Designing a minibinder against a Nocardioides DUF6916 protein

The surface covered on this target, a DUF6916 domain-containing protein from Nocardioides, consists mostly of beta strands, with short loops at its margins. It offers aromatic and aliphatic side chains interspersed with polar ones. An 84-residue minibinder lies against it, using its third and fourth helices and the loop between them.

Target sequence: MTMTPIRRHMEPTYSGLRPLLGSEVTVSASVLDGGGVVPLTLEYLSDPVSWGGAMTYSLRLTGPVDARLSPGRYEVVHAACSFVLSLFPVADEVLHVHYESYLSEPV

Starting binder: MSEEELRQLSIKFKGKSPDEAKEEAKRLLKEARAAGDEELAERVKYFFSRHVFEFAERMARLAPELAESEELRDFPESVREFHQ

Structure prediction before any mutation:
């Protein structure tokens, strides 16, 4: 009996993202950026800051320099789930681009 | 967008209160969307979100008793709205 995996779309949360650190994810191709699937690594979550009834934090990702993403909203796909992040390239290194996403959630 | 334009965009939030930053972000997003400039819209959202985080970080350290004020209750929801 085969099971067809159904990838759950979820809202990103600190507790949901933390177990994914170090894993590879992919982003869907944008219509205007030539298509394809770009691999990213979830590198780091900041310490959260609580203010005004919410928790805020940042997430850093890296990806290949030869497939640089422009600032935008991307569907991020992990083996178990998918979610949307706004990604902003913050630094280019020799082989990698670093991206940052700022997130918040109610406490 | 050029490096100078990015720098000028980030400066627009410097020194602003949360409400001032929110109003500036709304104005800039309206202009970007009217021009069809989706990259600018995403940059506005990024710099606003960074400003929110830095403000929250500073205030949590310097004025934690204000964290529950009614005046700031909408602040984190505004960040979430910009990510929609």
């Amino acid at each position: 009996m085969t099971m067809t995996p159904i990838r759950r779309h979820m809202e990103p949360t600190y507790s949901g993202l933390r177990p994914l650190l170090g894993s590879e994810v992919t982003v869907s191709a944008s219509v205007l950026d030539g298509g394809g699937v770009v691999p990213l690594t979830l590198e780091y979550l900041s310490d959260p800051v609580s203010w005004g009834g919410a928790m805020t934090y940042s997430l850093r990702l890296t990806g290949p320099v030869d497939a640089r993403l422009s600032p935008g909203r991307y569907e991020v796909v992990h083996a178990a789930c998918s979610f949307v992040l706004s990604l902003f390239p913050v630094a280019d290194e020799v082989l990698h681009v670093h991206y940052e996403s700022y997130l918040s959630e109610p406490v | 967008m050029s490096e100078e334009e990015l720098r000028q965009l980030s400066i627009k939030f410097k020194g602003k209160s949360p409400d001032e930053a929110k109003e500036e972000a709304k104005r800039l997003l309206k202009e970007a969307r009217a021009a069809g400039d989706e990259e600018l819209a995403e940059r506005v959202k990024y710099f606003f979100s960074r400003h929110v985080f830095e403000f929250a970080e500073r205030m949590a350290r310097l004025a934690p008793e204000l964290a529950e004020s009614e005046e700031l209750r909408d602040f984190p929801e505004s960040v979430r709205e910009f990510h929609q």

Binder helix 3 runs past the target's Pro71, Phe88, Tyr102 and Val49. The loop meets target Trp51 and Gly52, and helix 4 returns toward target Ser104 and Ser86. All structures and binding effects here are computed, not measured, and may be mistaken. Every mutation is in the binder, and each design is compared with the working design, the best one so far.

Design 1. A60K/P76I alters Ala60 in helix 3, which grazes target Val49, Ser50 and Trp51, and Pro76 in helix 4, which rests on target Ala54. Once this variant is adopted, the binder is predicted to hold the target more tightly. Lys60 packs on target Val49 and Trp51, while Ile76 reaches target Trp51, Ala54, Met55 and Thr56 and makes a backbone hydrogen bond to Ser104. Isoleucine offers more nonpolar surface than proline and restores a backbone NH, which may help, although this pair cannot apportion the credit. Both mutations enter the working design.

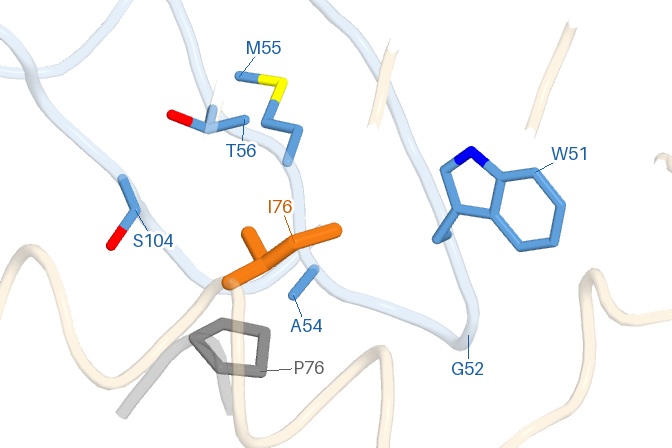
P76I beside target Trp51, Ala54, Met55, Thr56 and Ser104, with the old side chain gray, the new one orange and target residues blue. In every panel, a dashed line is a polar contact in that particular model; only those that persist from model to model count as bonds in the text.

Design 2. A67E replaces a loop alanine that touches target Trp51 and shares a backbone hydrogen bond with target Gly52. With A67E installed, the binder is expected to be about equivalent. Glu67 keeps both interactions, plausibly because a bond between backbones asks little of the side chain. The mutation is not kept.

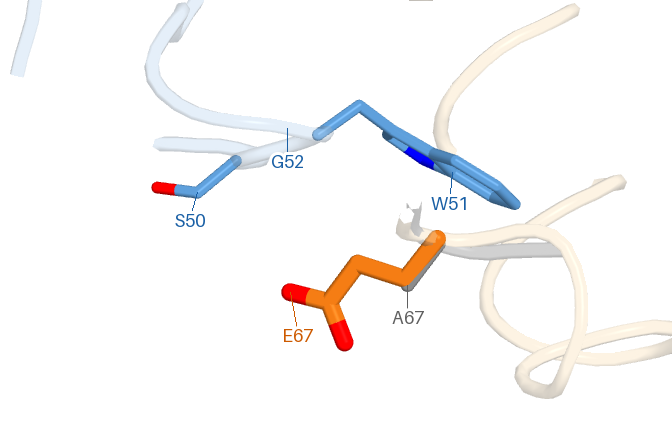
A67E with target Ser50, Trp51 and Gly52.

Design 3. A56I changes an alanine in helix 3 that sits against target Val49 and hydrogen-bonds through its backbone to target Trp51. For this mutant, predicted binding is greatly diminished. No reliable bound arrangement emerges. The helix probably lies too close to the target here to admit a branched side chain, and Ala56 stays.

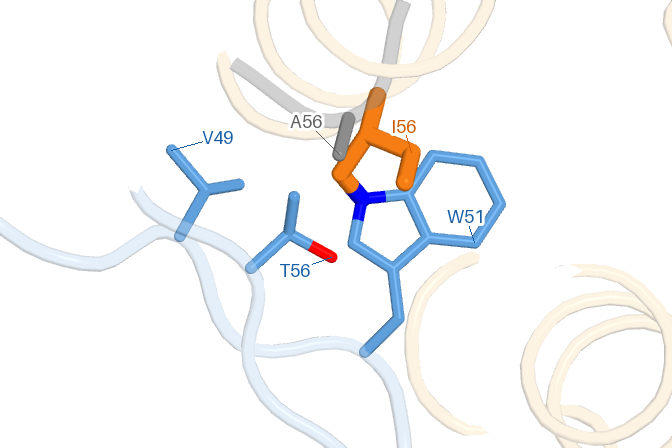
A56I with target Val49, Trp51 and Thr56.

Design 4. E42R/F53S changes Glu42, which lies on target Pro71 and Gly72, and Phe53, which spans target Ser46, Val49, Thr56, Tyr57 and Tyr102. With this variant, the binder is predicted to bind far more loosely. The model cannot place it with confidence. Losing a central aromatic ring is a likely cause, but the charge reversal at 42 may contribute. Neither mutation is kept.

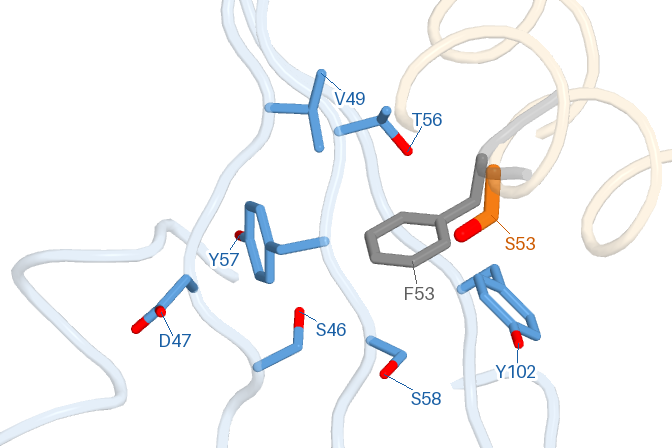
F53S with target Ser46, Val49, Thr56, Tyr57 and Tyr102.

Design 5. L72W enlarges a helix 4 leucine that contacts target Trp51. With L72W installed, the binder should be comparable in predicted affinity. Trp72 packs on target Trp51 and Gly52 and hydrogen-bonds to the Trp51 backbone. Elsewhere, the backbone bond to target Gly52 shifts from binder Ala67 to Leu66, and packing on target Val49 and Val90 is reduced. Gains and losses appear to cancel, and Leu72 remains.

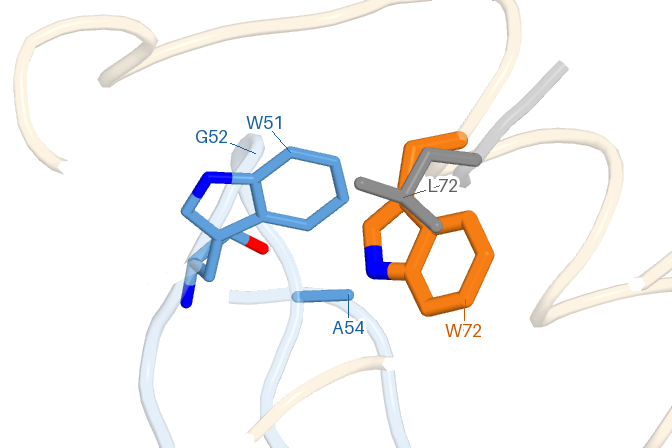
L72W with target Trp51, Gly52 and Ala54.

Design 6. A63V replaces a loop alanine that only brushes target Trp51. In this mutant, computed binding is diminished. Val63 makes the same marginal contact, so the interface does not explain the loss. Branching may disturb the loop's shape, and the alanine is retained.

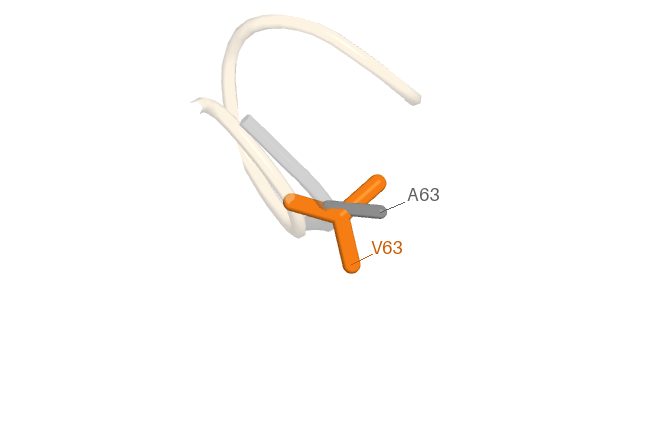
A63V, with no target residue near enough to be drawn.

Design 7. E42D/E77Q shortens Glu42, on target Pro71 and Gly72, and neutralizes Glu77, on target Ala54. Once the pair is adopted, the binder is expected to bind more loosely. Both new residues keep these partners, and binder Arg80 even gains a hydrogen bond to the target's Ser104 backbone. The contacts leave the decline unexplained, and both mutations are dropped.

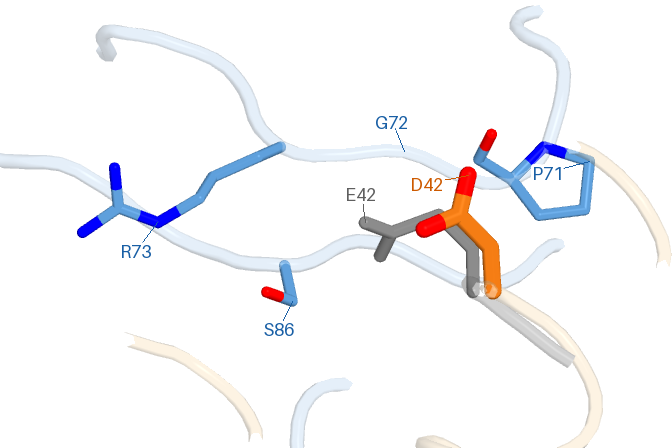
E42D with target Pro71, Gly72, Arg73 and Ser86.

Design 8. E39S/V79A trims Glu39, which touches target Pro71, and Val79, which nestles against target Tyr102, Leu103 and Ser104. With both installed, the binder is predicted to be inferior. Ser39 has no lasting contact, Ala79 scarcely reaches target Ser104, and binder Arg80 loses its backbone bond to that serine. Reduced packing at either site could be responsible. The working design is unchanged.

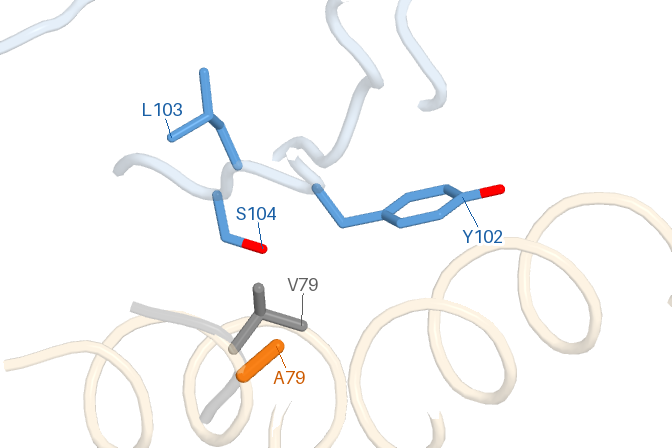
V79A with target Tyr102, Leu103 and Ser104.

Design 9. A56W puts tryptophan in place of the alanine beside target Val49 and Trp51. Modelled binding of this mutant is severely diminished. As with isoleucine, no dependable complex is found. Two differently shaped large residues give the same result, suggesting a simple lack of room, so Ala56 is kept.

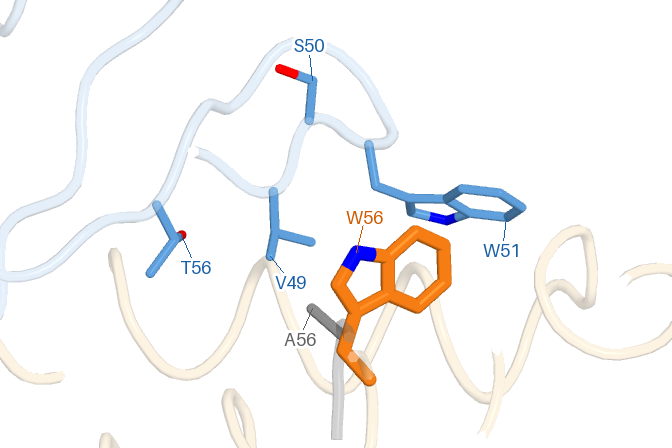
A56W with target Val49, Ser50, Trp51 and Thr56.

Design 10. Y46F/H83T alters two residues with polar contacts. Tyr46 packs on target Phe88, Val90, Glu100 and Tyr102 and hydrogen-bonds to Glu100. His83 packs on and hydrogen-bonds to target Ser86, and its backbone bonds to target Arg73. Once this variant is adopted, the predicted grip is looser. Phe46 preserves the packing but lacks the hydroxyl that bonds to target Glu100, and Thr83 keeps only the backbone bond. Either loss may matter, despite new contacts from binder Met1 and Leu6 to target Phe88. Neither mutation is kept.

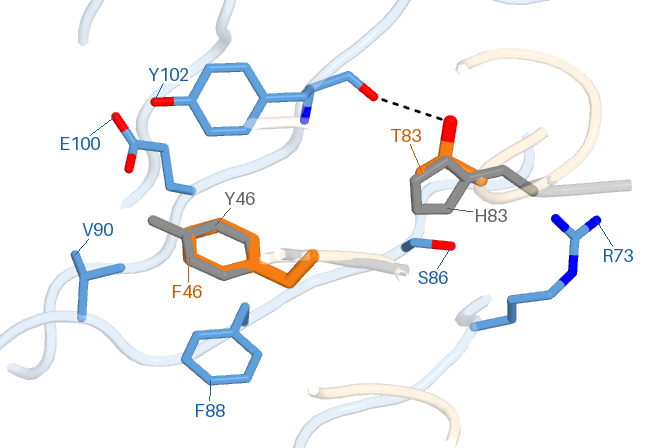
Y46F/H83T with target Arg73, Ser86, Phe88, Val90, Glu100 and Tyr102.

Design 11. R50N/K60Y changes Arg50, which lies against target Tyr102, and Lys60, against target Val49 and Trp51. With these installed, the binder is expected to be far inferior. Its placement becomes uncertain. Asparagine may be too short to cover the target tyrosine, or a ring at 60 may crowd the strand opposite. Both are discarded.

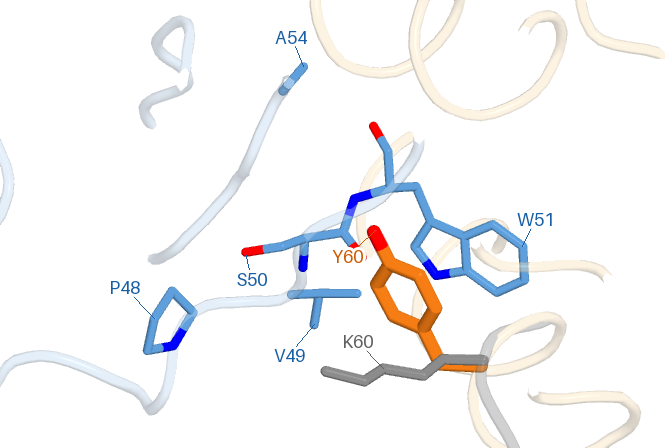
K60Y with target Val49, Ser50 and Trp51.

Design 12. V79S makes a polar residue of the valine facing target Tyr102, Leu103 and Ser104. The mutant shows diminished binding in the prediction. Ser79 hydrogen-bonds to target Ser104 but gives up the packing. Together with design 8, this suggests that nonpolar bulk is worth more here than a hydrogen bond, which must compete with water. Val79 stays.

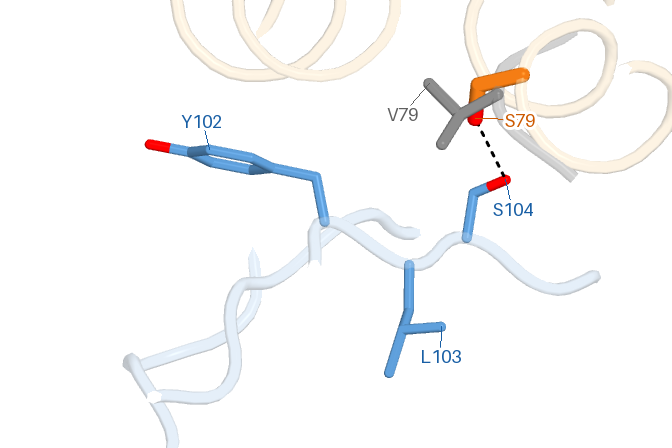
V79S with target Tyr102, Leu103 and Ser104.

Design 13. R50M/A67K replaces Arg50, on target Tyr102, and Ala67, which touches target Trp51 and bonds to the Gly52 backbone. After this change, the binder is predicted to bind more loosely. Met50 still covers target Tyr102, but Lys67 loses steady contact, while binder Glu68 now touches target Gly52. A shifted loop or the missing arginine charge could account for the loss. The pair is set aside.

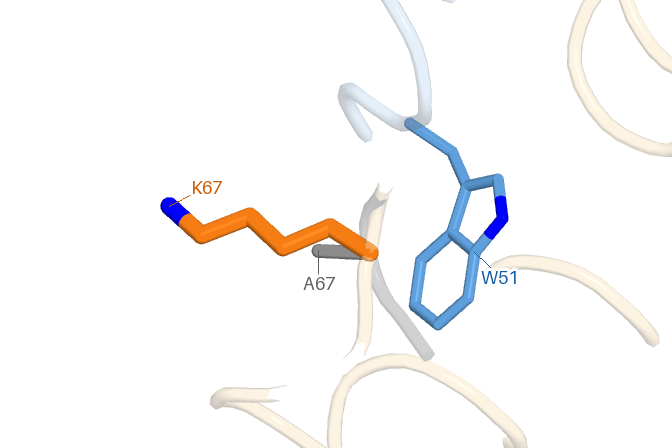
A67K with target Trp51.

Design 14. K60E/R73W changes Lys60, beside target Val49 and Trp51, and the binder's Arg73, on target Gly52 and Gly53. With both installed, the binder is computed to be much inferior. There is no trustworthy complex to inspect. An acid at 60 or a bulky ring against the glycine turn may be unwelcome, and neither is carried forward.

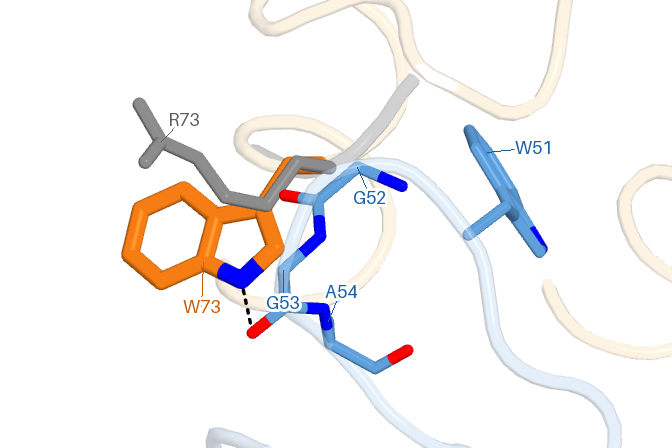
R73W with target Trp51, Gly52, Gly53 and Ala54.

Design 15. R43A shortens a helix 3 arginine that contacts target Phe88. Predicted binding of this mutant is enhanced. Ala43 still touches the ring, so the contacts offer no clear reason. Alanine favors helices and may spare the cost of confining a flexible, charged side chain against a nonpolar surface. R43A joins the working design.

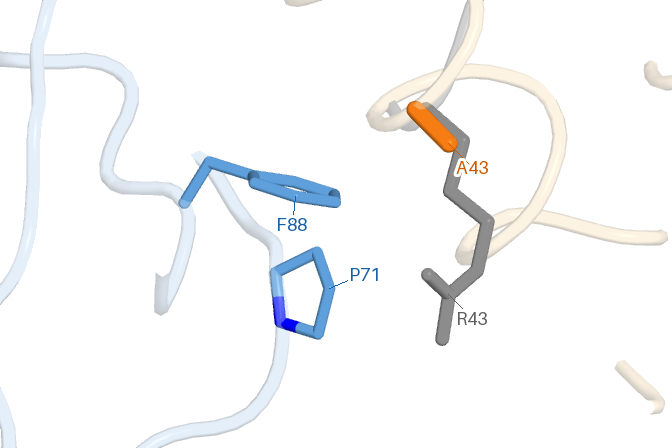
R43A with target Pro71 and Phe88.

Design 16. E42V/R50W replaces Glu42, on target Pro71 and Gly72, and Arg50, on target Tyr102. Once this variant is adopted, the binder is expected to bind far more loosely. No convincing bound position is found. Valine is a poor helix former and tryptophan may not fit, but the two cannot be judged separately. Both are dropped.

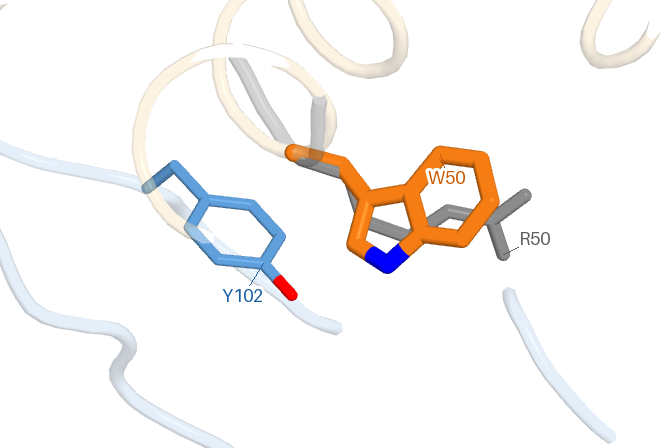
R50W with target Tyr102.

Design 17. K60A removes a lysine that now packs on target Trp51 and hydrogen-bonds to the target's Ser50 backbone. With K60A installed, the binder is predicted to be about equivalent. Ala60 keeps the Trp51 contact without the bond. The lysine thus seems dispensable, pointing to Ile76 as the main source of the gain in design 1. Lys60 remains in the working design.

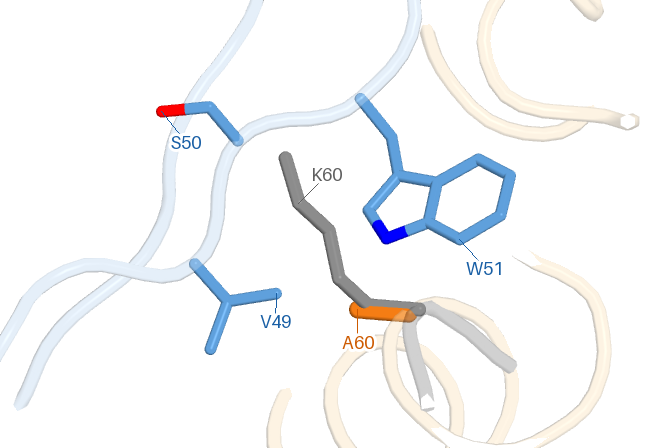
K60A with target Val49, Ser50 and Trp51.

Design 18. R73E reverses the charge of the binder's Arg73, which rests on target Gly52 and hydrogen-bonds to its backbone. Computed binding is essentially preserved in this mutant. Glu73 covers target Gly52 and Gly53 and bonds to the Gly53 backbone, while binder Val79 and His83 lose some packing. The turn apparently accepts a flexible polar neighbor of either charge. The mutation is not kept.

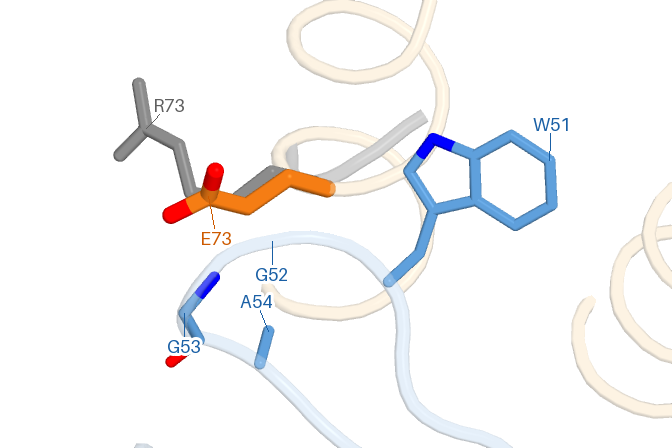
R73E with target Trp51, Gly52, Gly53 and Ala54.

Design 19. E57K/A67E changes Glu57, on target Val49, and Ala67, at target Trp51 and Gly52. Once this variant is adopted, the binder is predicted to bind more tightly. Lys57 still packs on target Val49, and Glu67 keeps the backbone bond to target Gly52 but leaves Trp51. A67E alone made little difference in an earlier background, so Lys57 is the likelier contributor, perhaps by suiting a target rich in acidic residues. No new contact confirms this. Both mutations are kept.

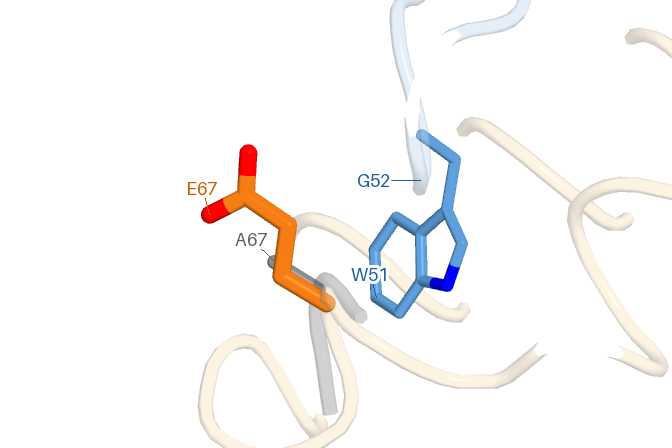
A67E with target Trp51 and Gly52.

Design 19 is the best overall, carrying R43A/E57K/A60K/A67E/P76I. Its interface is modelled with confidence, and its predicted binding is far better than that of the starting binder.

Final binder: MSEEELRQLSIKFKGKSPDEAKEEAKRLLKEARAAGDEELAEAVKYFFSRHVFEFAKRMKRLAPELEESEELRDFIESVREFHQ

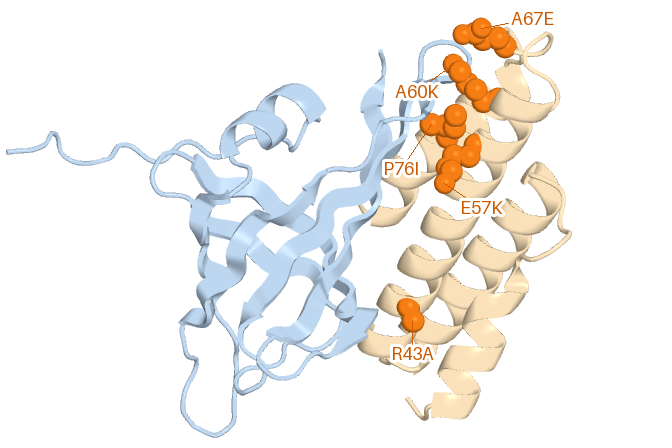
The final complex, with the target pale blue, the binder pale orange and the side chains that differ from the start as orange spheres.

For this target, the predictions favor aromatic residues along helix 3: Phe53 across the target's Val49, Thr56, Tyr57 and Tyr102, and Tyr46 over target Phe88 with its hydroxyl reaching Glu100. On helix 4, they favor branched nonpolar residues, Ile76 against target Trp51 and Ala54 to Thr56, and Val79 against target Tyr102 to Ser104, followed by His83 bonding to target Ser86. The support for Phe53, Tyr46 and His83 comes from their contacts and from paired mutations only.

Alanine is favored at binder positions 43, 56 and 63, and lysine probably at 57. The loop should keep its backbone bond to target Gly52. Positions 60, 72 and 73 allow some variation, although the pairs containing Tyr60, Glu60 or Trp73 fare very poorly. Glu42 and Arg50 are best retained, since every pair that alters either lowers predicted binding. The clearest things to avoid are bulk at 56, branching at 63 and a small polar side chain at 79.